The target was an alpha/beta hydrolase-fold protein from an unclassified Mycobacterium.

Target sequence: MTKDLVPYLISRFGVSPKAENWGLAGWSSGATCALNTAVRNPEMFSAFVWPDGTLGPNAGTKDQTIARLFGGDQAAWEAFDPKTVITRHGPYDSMAAWLDVGENTPTVHRDPTTTPPSEEAIAGWDTFSEEHASNANKLCALLSGYNVECSVVGYQGGHDFQAASTAFDAALPWLAWRLGTPSVRERPLPGSDGN

Starting binder: MKKIKLSDIVFYFGVPPKEDDEPKLNNILEPDEVLFVIIGDDGSVFTFKAPFKKFFKFIKKLMKKGLKDIEVEDEEELEEILEEILEEEE

Here is the predicted structure of the unmutated complex.
């Protein structure tokens, strides 16, 4: 779908073919989809917004998820596990991410680096954890270690529709600025000015 | 009756950055517009453009209503639903 859709949109609407002008956003499971799509297609996308997502596809326990979403095929699940995808496809040349989390999570910004968490540490991460702040910080550390600038951005609230509205109010202006939308005020990732 | 449930996936696409003053024949977005896409659960693609402030309002209201609870037959029906959602805030 993505590989067919983007060429069609470029042809139909005359938008830029450059990844620097393309980004993704979603909410919760849609955030996980946005993450997966971006990191699997860095030639097409350069930014994404991940409000309150998961570390990977999730429909219960690992066994339940594989059974319910992947027909019992563990290899298929692994192909959509962002931890696996990022490790195999990274580093990224020009990618940035906004990761929202509730519960008054402190803002954390990470510069791009080439020093990811160890493979042993990543292997110990529980993809199915519901510790949202921990998940966002792990994802940002992983992304940063594969040359992705990212911020974890806190908002007041939990996992609900009000939180979704609050997260998008903050993140979408950043995304619009990042992607080169004209007449949008400069909006770097929160925390990126060194403090 | 054949209805398509919308998905949680929201694509956001900016306008092209200005590279040069050369004419661009394919630039159909207004200067403050963004292109966005809503995906149905059967893979159907619904493509919209709007000023980015209006896009905000749409996305916020879609999230409040539960995107996956909306079923449509086609893009025209979706546009009607989105307009109704915006009018409810008046």
């Amino acid at each position: 779908m993505t590989k067919d859709l983007v060429p069609y949109l470029i042809s139909r609407f005359g938008v830029s073919p450059k990844a620097e002008n393309w980004g993704l956003a979603g909410w919760s499971s849609g955030a996980t989809c946005a993450l997966n799509t971006a990191v699997r297609n860095p030639e097409m996308f350069s930014a994404f917004v991940w409000p309150d997502g998961t570390l990977g596809p999730n429909a219960g326990t690992k066994d339940q998820t594989i059974a319910r979403l992947f027909g019992g095929d563990q290899a298929a699940w692994e192909a959509f596990d962002p931890k696996t995808v990022i490790t195999r496809h990274g580093p990224y040349d020009s990618m940035a991410a906004w990761l929202d989390v509730g519960e008054n999570t402190p803002t954390v910004h990470r510069d791009p680096t080439t020093t990811p968490p160890s493979e042993e540490a990543i292997a110990g991460w529980d993809t199915f954890s519901e510790e949202h702040a921990s998940n966002a910080n792990k994802l940002c550390a992983l992304l940063s270690g594969y040359n992705v600038e990212c911020s974890v951005v806190g908002y007041q609230g939990g996992h609900d529709f009000q939180a979704a509205s609050t997260a998008f109010d903050a993140a979408l202006p950043w995304l619009a600025w990042r992607l080169g939308t004209p007449s949008v005020r400069e909006r770097p990732l929160p925390g990126s000015d060194g403090n | 009756m054949k209805k398509i449930k919308l998905s949680d996936i929201v694509f956001y696409f900016g306008v092209p950055p200005k590279e040069d003053d050369e004419p661009k024949l394919n630039n159909i977005l207004e200067p403050d517009e963004v292109l966005f896409v809503i995906i149905g659960d059967d893979g159907s693609v619904f493509t919209f453009k709007a000023p980015f402030k209006k896009f905000f309002k749409f996305i916020k209201k879609l999230m409040k209503k539960g995107l996956k609870d909306i079923e449509v037959e086609d893009e025209e029906e979706l546009e009607e639903i989105l307009e109704e959602i915006l009018e409810e805030e008046e």

Nothing was measured in the lab; all structures and effects on binding were predicted by a model.

## Mutant 1: helix position 63

Met63Phe, in the binder's first helix, gave a predicted gain and became the baseline. Methionine had touched only target Phe168, whereas phenylalanine also reached Trp27, Phe161, Ala164 and Ser165. A broad, flat ring probably suited this largely aromatic patch.

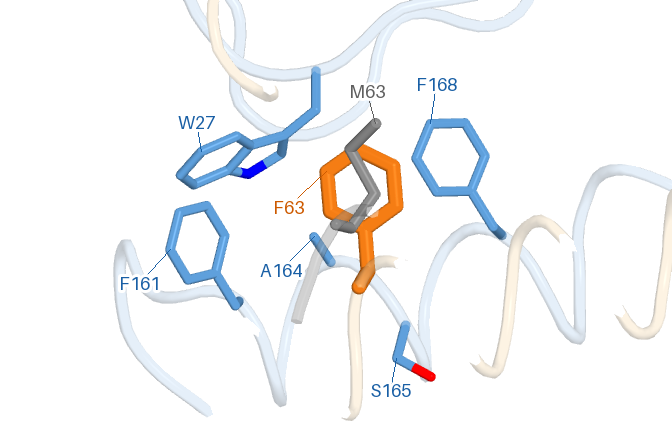
Met63Phe, with the old side chain gray, the new one orange, and target Trp27, Phe161, Ala164, Ser165 and Phe168 blue. Throughout, dashed lines are the polar contacts of just the one model drawn; the description keeps to bonds found in a majority of the models.

## Mutant 2: two strands and a loop

Predicted binding was weaker with Tyr12Asp/Ile28Val/Thr47Ile. On the binder's second strand, Tyr12 had hydrogen-bonded to target Thr2 and rested against Leu24, Thr37 and Phe45; aspartate met only Trp22 and Leu24. Putting a charge in these mostly nonpolar surroundings may have outweighed Val28's new backbone hydrogen bond to target Phe13 and Ile47's added contact with target Leu9.

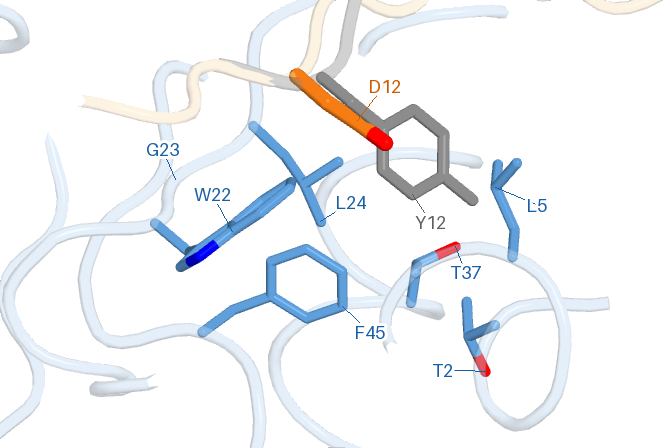
Tyr12Asp near target Thr2, Trp22, Leu24, Thr37 and Phe45.

## Mutant 3: loop, strand and helix

Asp8Glu/Thr47Ile/Phe63Thr brought a predicted loss. Binder position 8 stayed peripheral, and Ile47 again reached target Leu9. Thr63 hydrogen-bonded to target Ser165 but gave up all three aromatic partners, the likeliest cost among these changes.

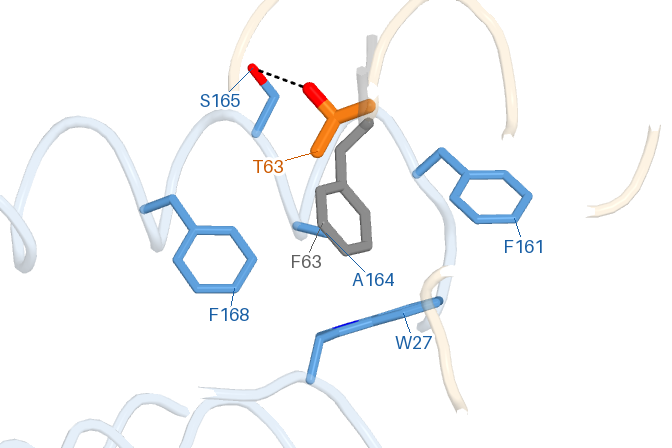
Phe63Thr beside target Trp27, Phe161, Ser165 and Phe168.

## Mutant 4: proline in a strand

Phe13Pro weakened predicted binding. Binder Phe13 had formed a backbone hydrogen bond with target Gly23 and leaned on Leu172 and Leu175. Proline touched target Leu175 and Leu179, but the bond disappeared. Lacking an amide hydrogen, it was probably ill suited to pairing with the target's strand.

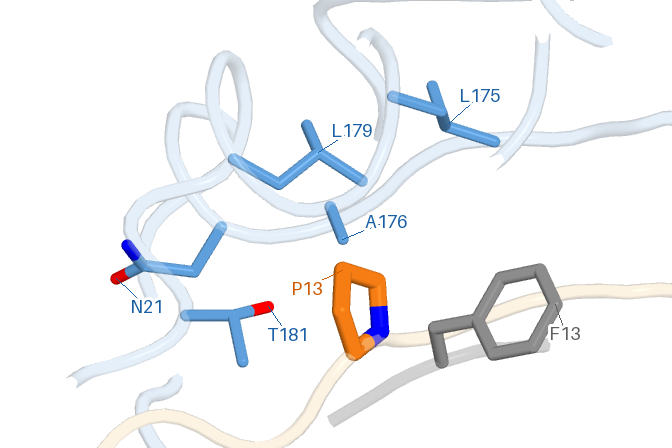
Phe13Pro, with the old binder laid onto the new pose, near target Leu175, Ala176 and Leu179.

## Mutant 5: arginine in a strand

A large predicted loss followed Phe11Arg. Binder Phe11 had met target Ala25 through both packing and a backbone hydrogen bond. The mutant could not be placed reliably, so its contacts were unknown, but a charged side chain plausibly fitted this nonpolar site poorly.

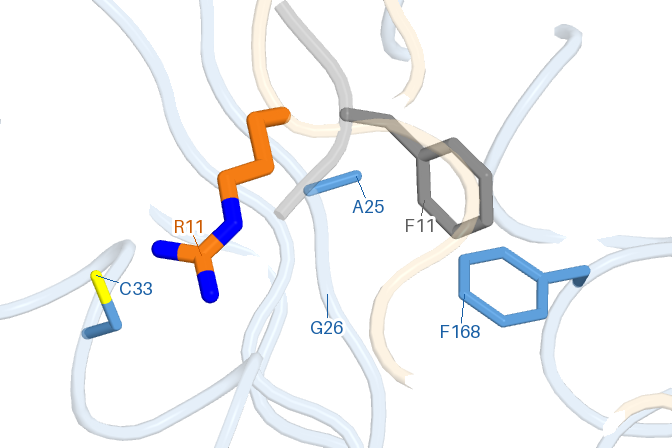
Phe11Arg with target Ala25, Gly26, Cys33 and Phe168.

## Mutant 6: leucine at 63

With Phe63Leu, predicted binding was far weaker, and the model found no dependable binding arrangement. The ring had spanned target Trp27, Phe161 and Phe168, and hydrophobicity alone apparently could not replace it.

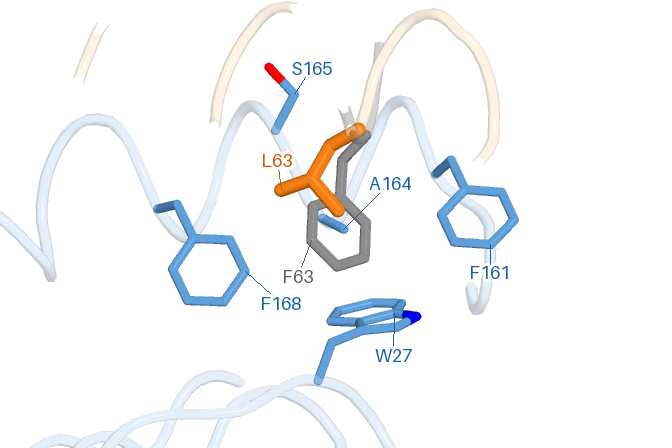
Phe63Leu with target Trp27, Phe161 and Phe168.

## Mutant 7: around the second strand

Ser7Asn/Gly14Asp/Pro17Phe produced a large predicted loss. Binder Ser7 had touched target Trp27 and made backbone hydrogen bonds to Ser29 and Gly30. Binder Gly14 had grazed target Val15, Asn21 and Trp22, while binder Pro17 lay against target Gly14 and Val15. With three changes and no trustworthy modelled complex, the cause remained open.

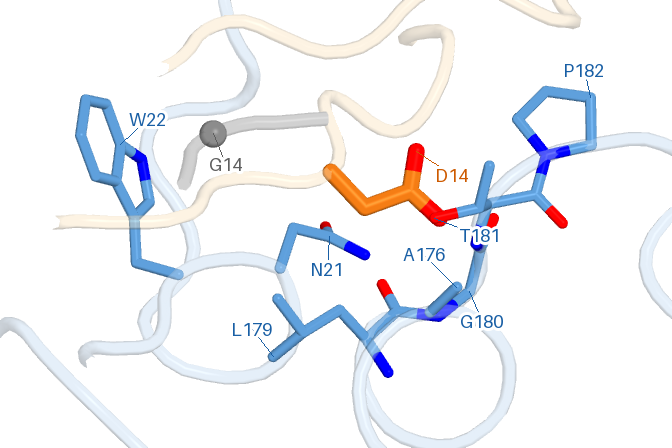
Gly14Asp, with the mutant laid onto the earlier pose, near target Asn21, Trp22 and Leu179.

## Mutant 8: three loop positions

Leu6Met/Val15Ile/Lys68Asp strengthened predicted binding, and all three changes entered the baseline. Binder Ile15 kept the backbone hydrogen bonds to target Ser16 and Asn21 and the contact with Leu179, while trading packing against Thr181 for Asn21 and Gly180. Binder position 6 still rested on target Phe161, which position 68 still only brushed. Isoleucine's extra carbon may have improved the fit, though it was not tested alone.

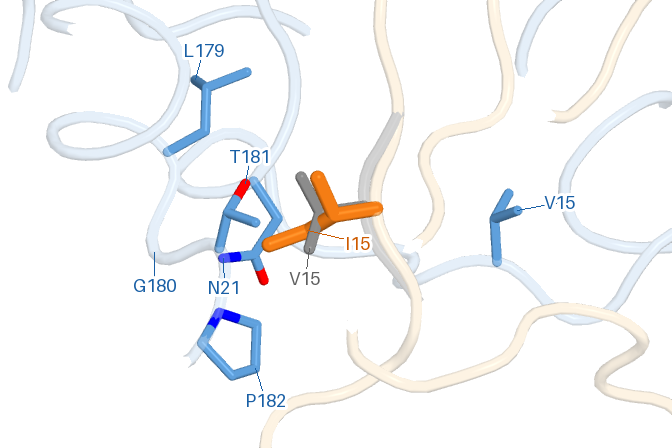
Val15Ile among target Asn21, Leu179, Gly180 and Thr181.

## Mutant 9: aromatic exchanges

The result of Tyr12Phe/Phe13Ile/Asn26Tyr was a predicted loss. Without its hydroxyl, binder residue 12 lost the hydrogen bond to target Thr2. Ile13 preserved the backbone bond to target Gly23 but exchanged broad packing, including Leu172 and Leu175, for Leu179 alone. Tyr26 dropped asparagine's hydrogen bond to the backbone of target Ser11. Any of these could have contributed.

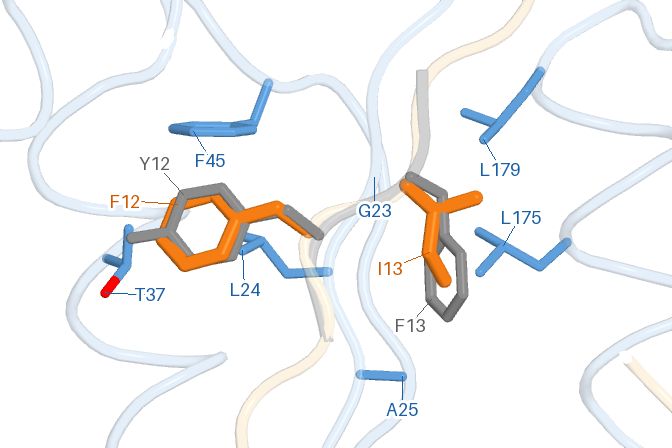
Tyr12Phe and Phe13Ile near target Gly23, Leu24, Phe45, Leu175 and Leu179.

## Mutant 10: revisiting position 6

Met6Leu left predicted binding essentially unchanged, so the baseline kept methionine. Both side chains lay against target Phe161, suggesting that either hydrophobic residue served and that mutant 8 owed its predicted gain to one or both of its other changes.

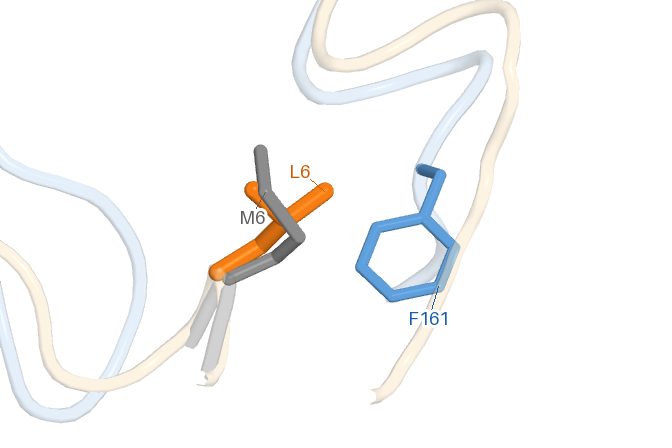
Met6Leu beside target Phe161.

## Mutant 11: three strand positions

Predicted binding fell sharply with Val10Ile/Tyr12Ser/Ile39Val. Binder Ser12 retained target Leu24 but lost Leu5, Val6, Phe45 and the hydrogen bond to Thr2. Ile10 kept target Cys33 but lost Ala34, and Val39 met target Met1. Binder Phe13 also lost its backbone bond to target Gly23. Removing the tyrosine ring may have loosened the strand, although the changes were not separated.

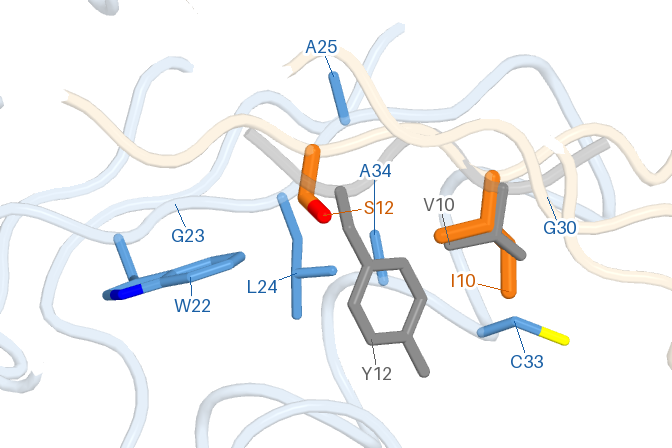
Tyr12Ser and Val10Ile near target Gly23, Leu24, Cys33 and Ala34.

## Mutant 12: lysine in a loop

Asn27Lys yielded a predicted gain and joined the baseline. Asparagine had touched target Gly14, yet lysine had no lasting partner on the target. Nearby, binder Glu22 gained contact with target Pro17, and binder Leu25 with target Ile10 and Gly14. The benefit may have been indirect, arising from how the loop settled.

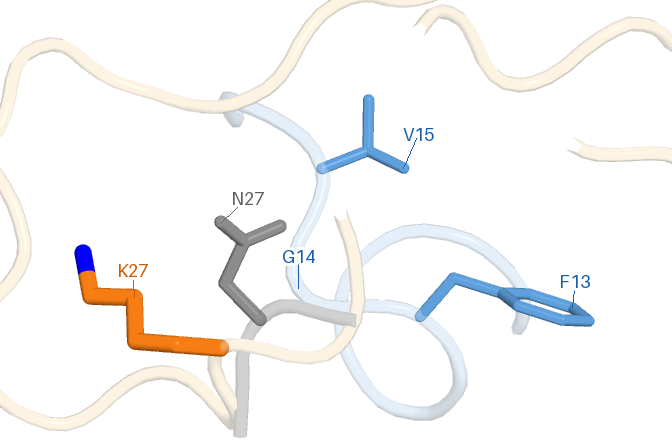
Asn27Lys near target Phe13, Gly14 and Val15.

## Mutant 13: loop and helix

Leu25Ile/Phe52Thr/Lys60Pro made predicted binding weaker. Binder Ile25 let go of target Ile10 and Gly14, while the small Thr52 kept target Thr181 but lost Leu175 and Ala176. Pro60 touched target Phe168 but forfeited lysine's salt bridge to Asp169, and may have strained the helix. Each change had a plausible cost.

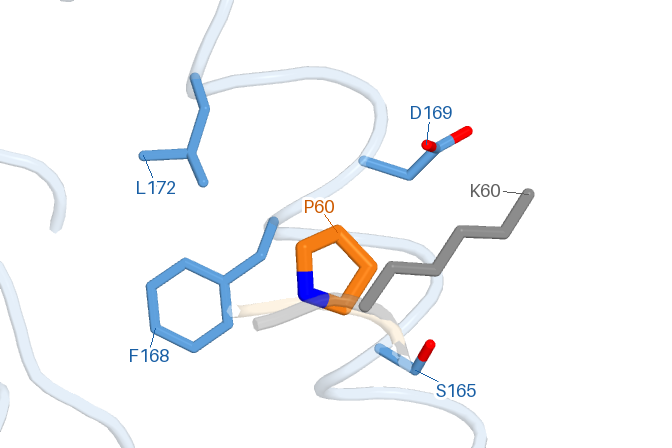
Lys60Pro with target Ser165, Phe168, Asp169 and Leu172.

## Mutant 14: a charge reversal

Lys27Glu caused a large predicted loss. Where lysine had made no steady contact, glutamate merely skimmed target Arg12, Phe13 and Gly14, and binder Leu25 lost target Ile10. These shifts hardly explained the size of the effect. Another negative charge may have disturbed an already acidic binder loop.

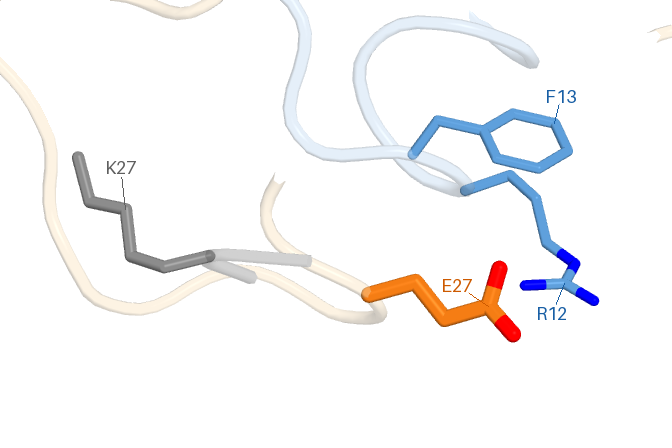
Lys27Glu, with the old binder laid onto the new pose, near target Arg12 and Phe13.

## Mutant 15: isoleucine at 63

For Phe63Ile, predicted binding was weaker. Isoleucine held on to target Phe161, Ala164 and Ser165 but missed Trp27 and Phe168, again suggesting that the site needed the ring's reach. The contacts did not reveal why leucine had suffered a larger loss.

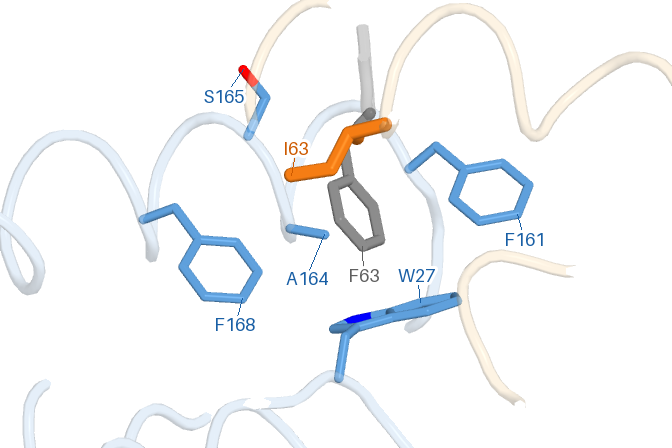
Phe63Ile among target Trp27, Phe161, Ala164, Ser165 and Phe168.

## Mutant 16: adding a methyl group

A predicted gain came with Gly14Ala, which was kept. On the binder's second strand, glycine had made only glancing contact, whereas alanine nestled against target Val15 and Trp22. Its methyl group probably filled a small nonpolar gap and may have steadied the strand. Aspartate, tried here in mutant 7, would have brought more bulk and a charge.

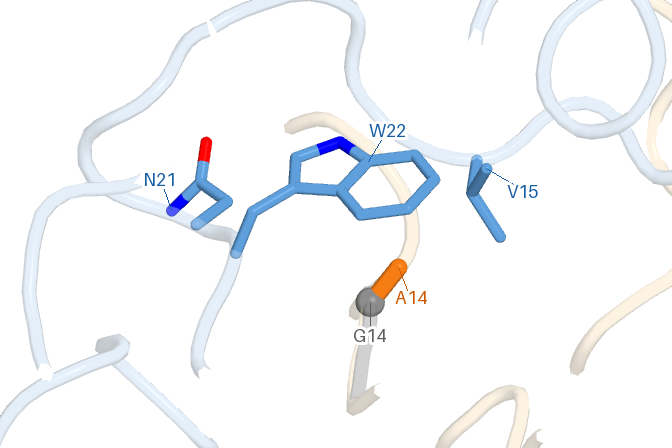
Gly14Ala beside target Val15, Asn21 and Trp22.

## What the predictions favored

Mutant 16 was the best design, with far stronger predicted binding than the start and a confidently modelled interface. It carried Leu6Met/Gly14Ala/Val15Ile/Asn27Lys/Met63Phe/Lys68Asp.

Final binder: MKKIKMSDIVFYFAIPPKEDDEPKLNKILEPDEVLFVIIGDDGSVFTFKAPFKKFFKFIKKLFKKGLDDIEVEDEEELEEILEEILEEEE

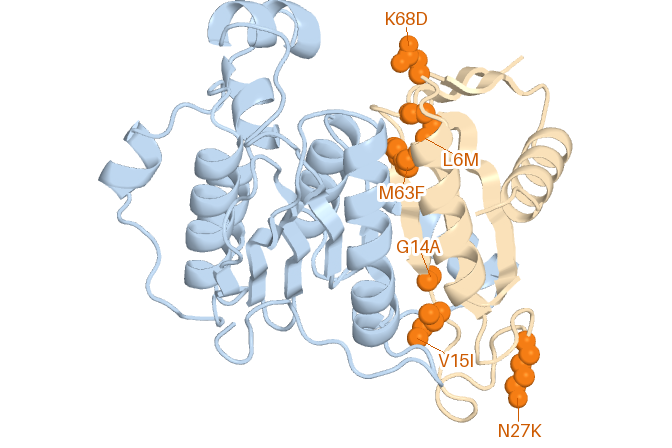
The final complex, with the target pale blue, the binder pale orange and the side chains that differ from the start as orange spheres.

The predictions favored a binder whose residues 11 to 15 paired, backbone to backbone, with target Ala25, Gly23 and Asn21. The preferred side chains there were aromatic at Phe11, Tyr12 and Phe13, with the tyrosine bonding to target Thr2, then small at Ala14 and branched and nonpolar at 15. Arginine at 11 and proline at 13 were disfavored, as were combinations placing small polar residues at 12.

On the binder's helix, the clearest preference was for phenylalanine at 63, facing target Trp27, Phe161 and Phe168; methionine, leucine and isoleucine all fell short. Less directly, the results supported keeping a bulky Phe52 against target Ala176 and a positive Lys60 opposite target Asp169. In the binder's loops, the predictions accepted methionine or leucine at 6, and at 27 they favored lysine and strongly disfavored glutamate.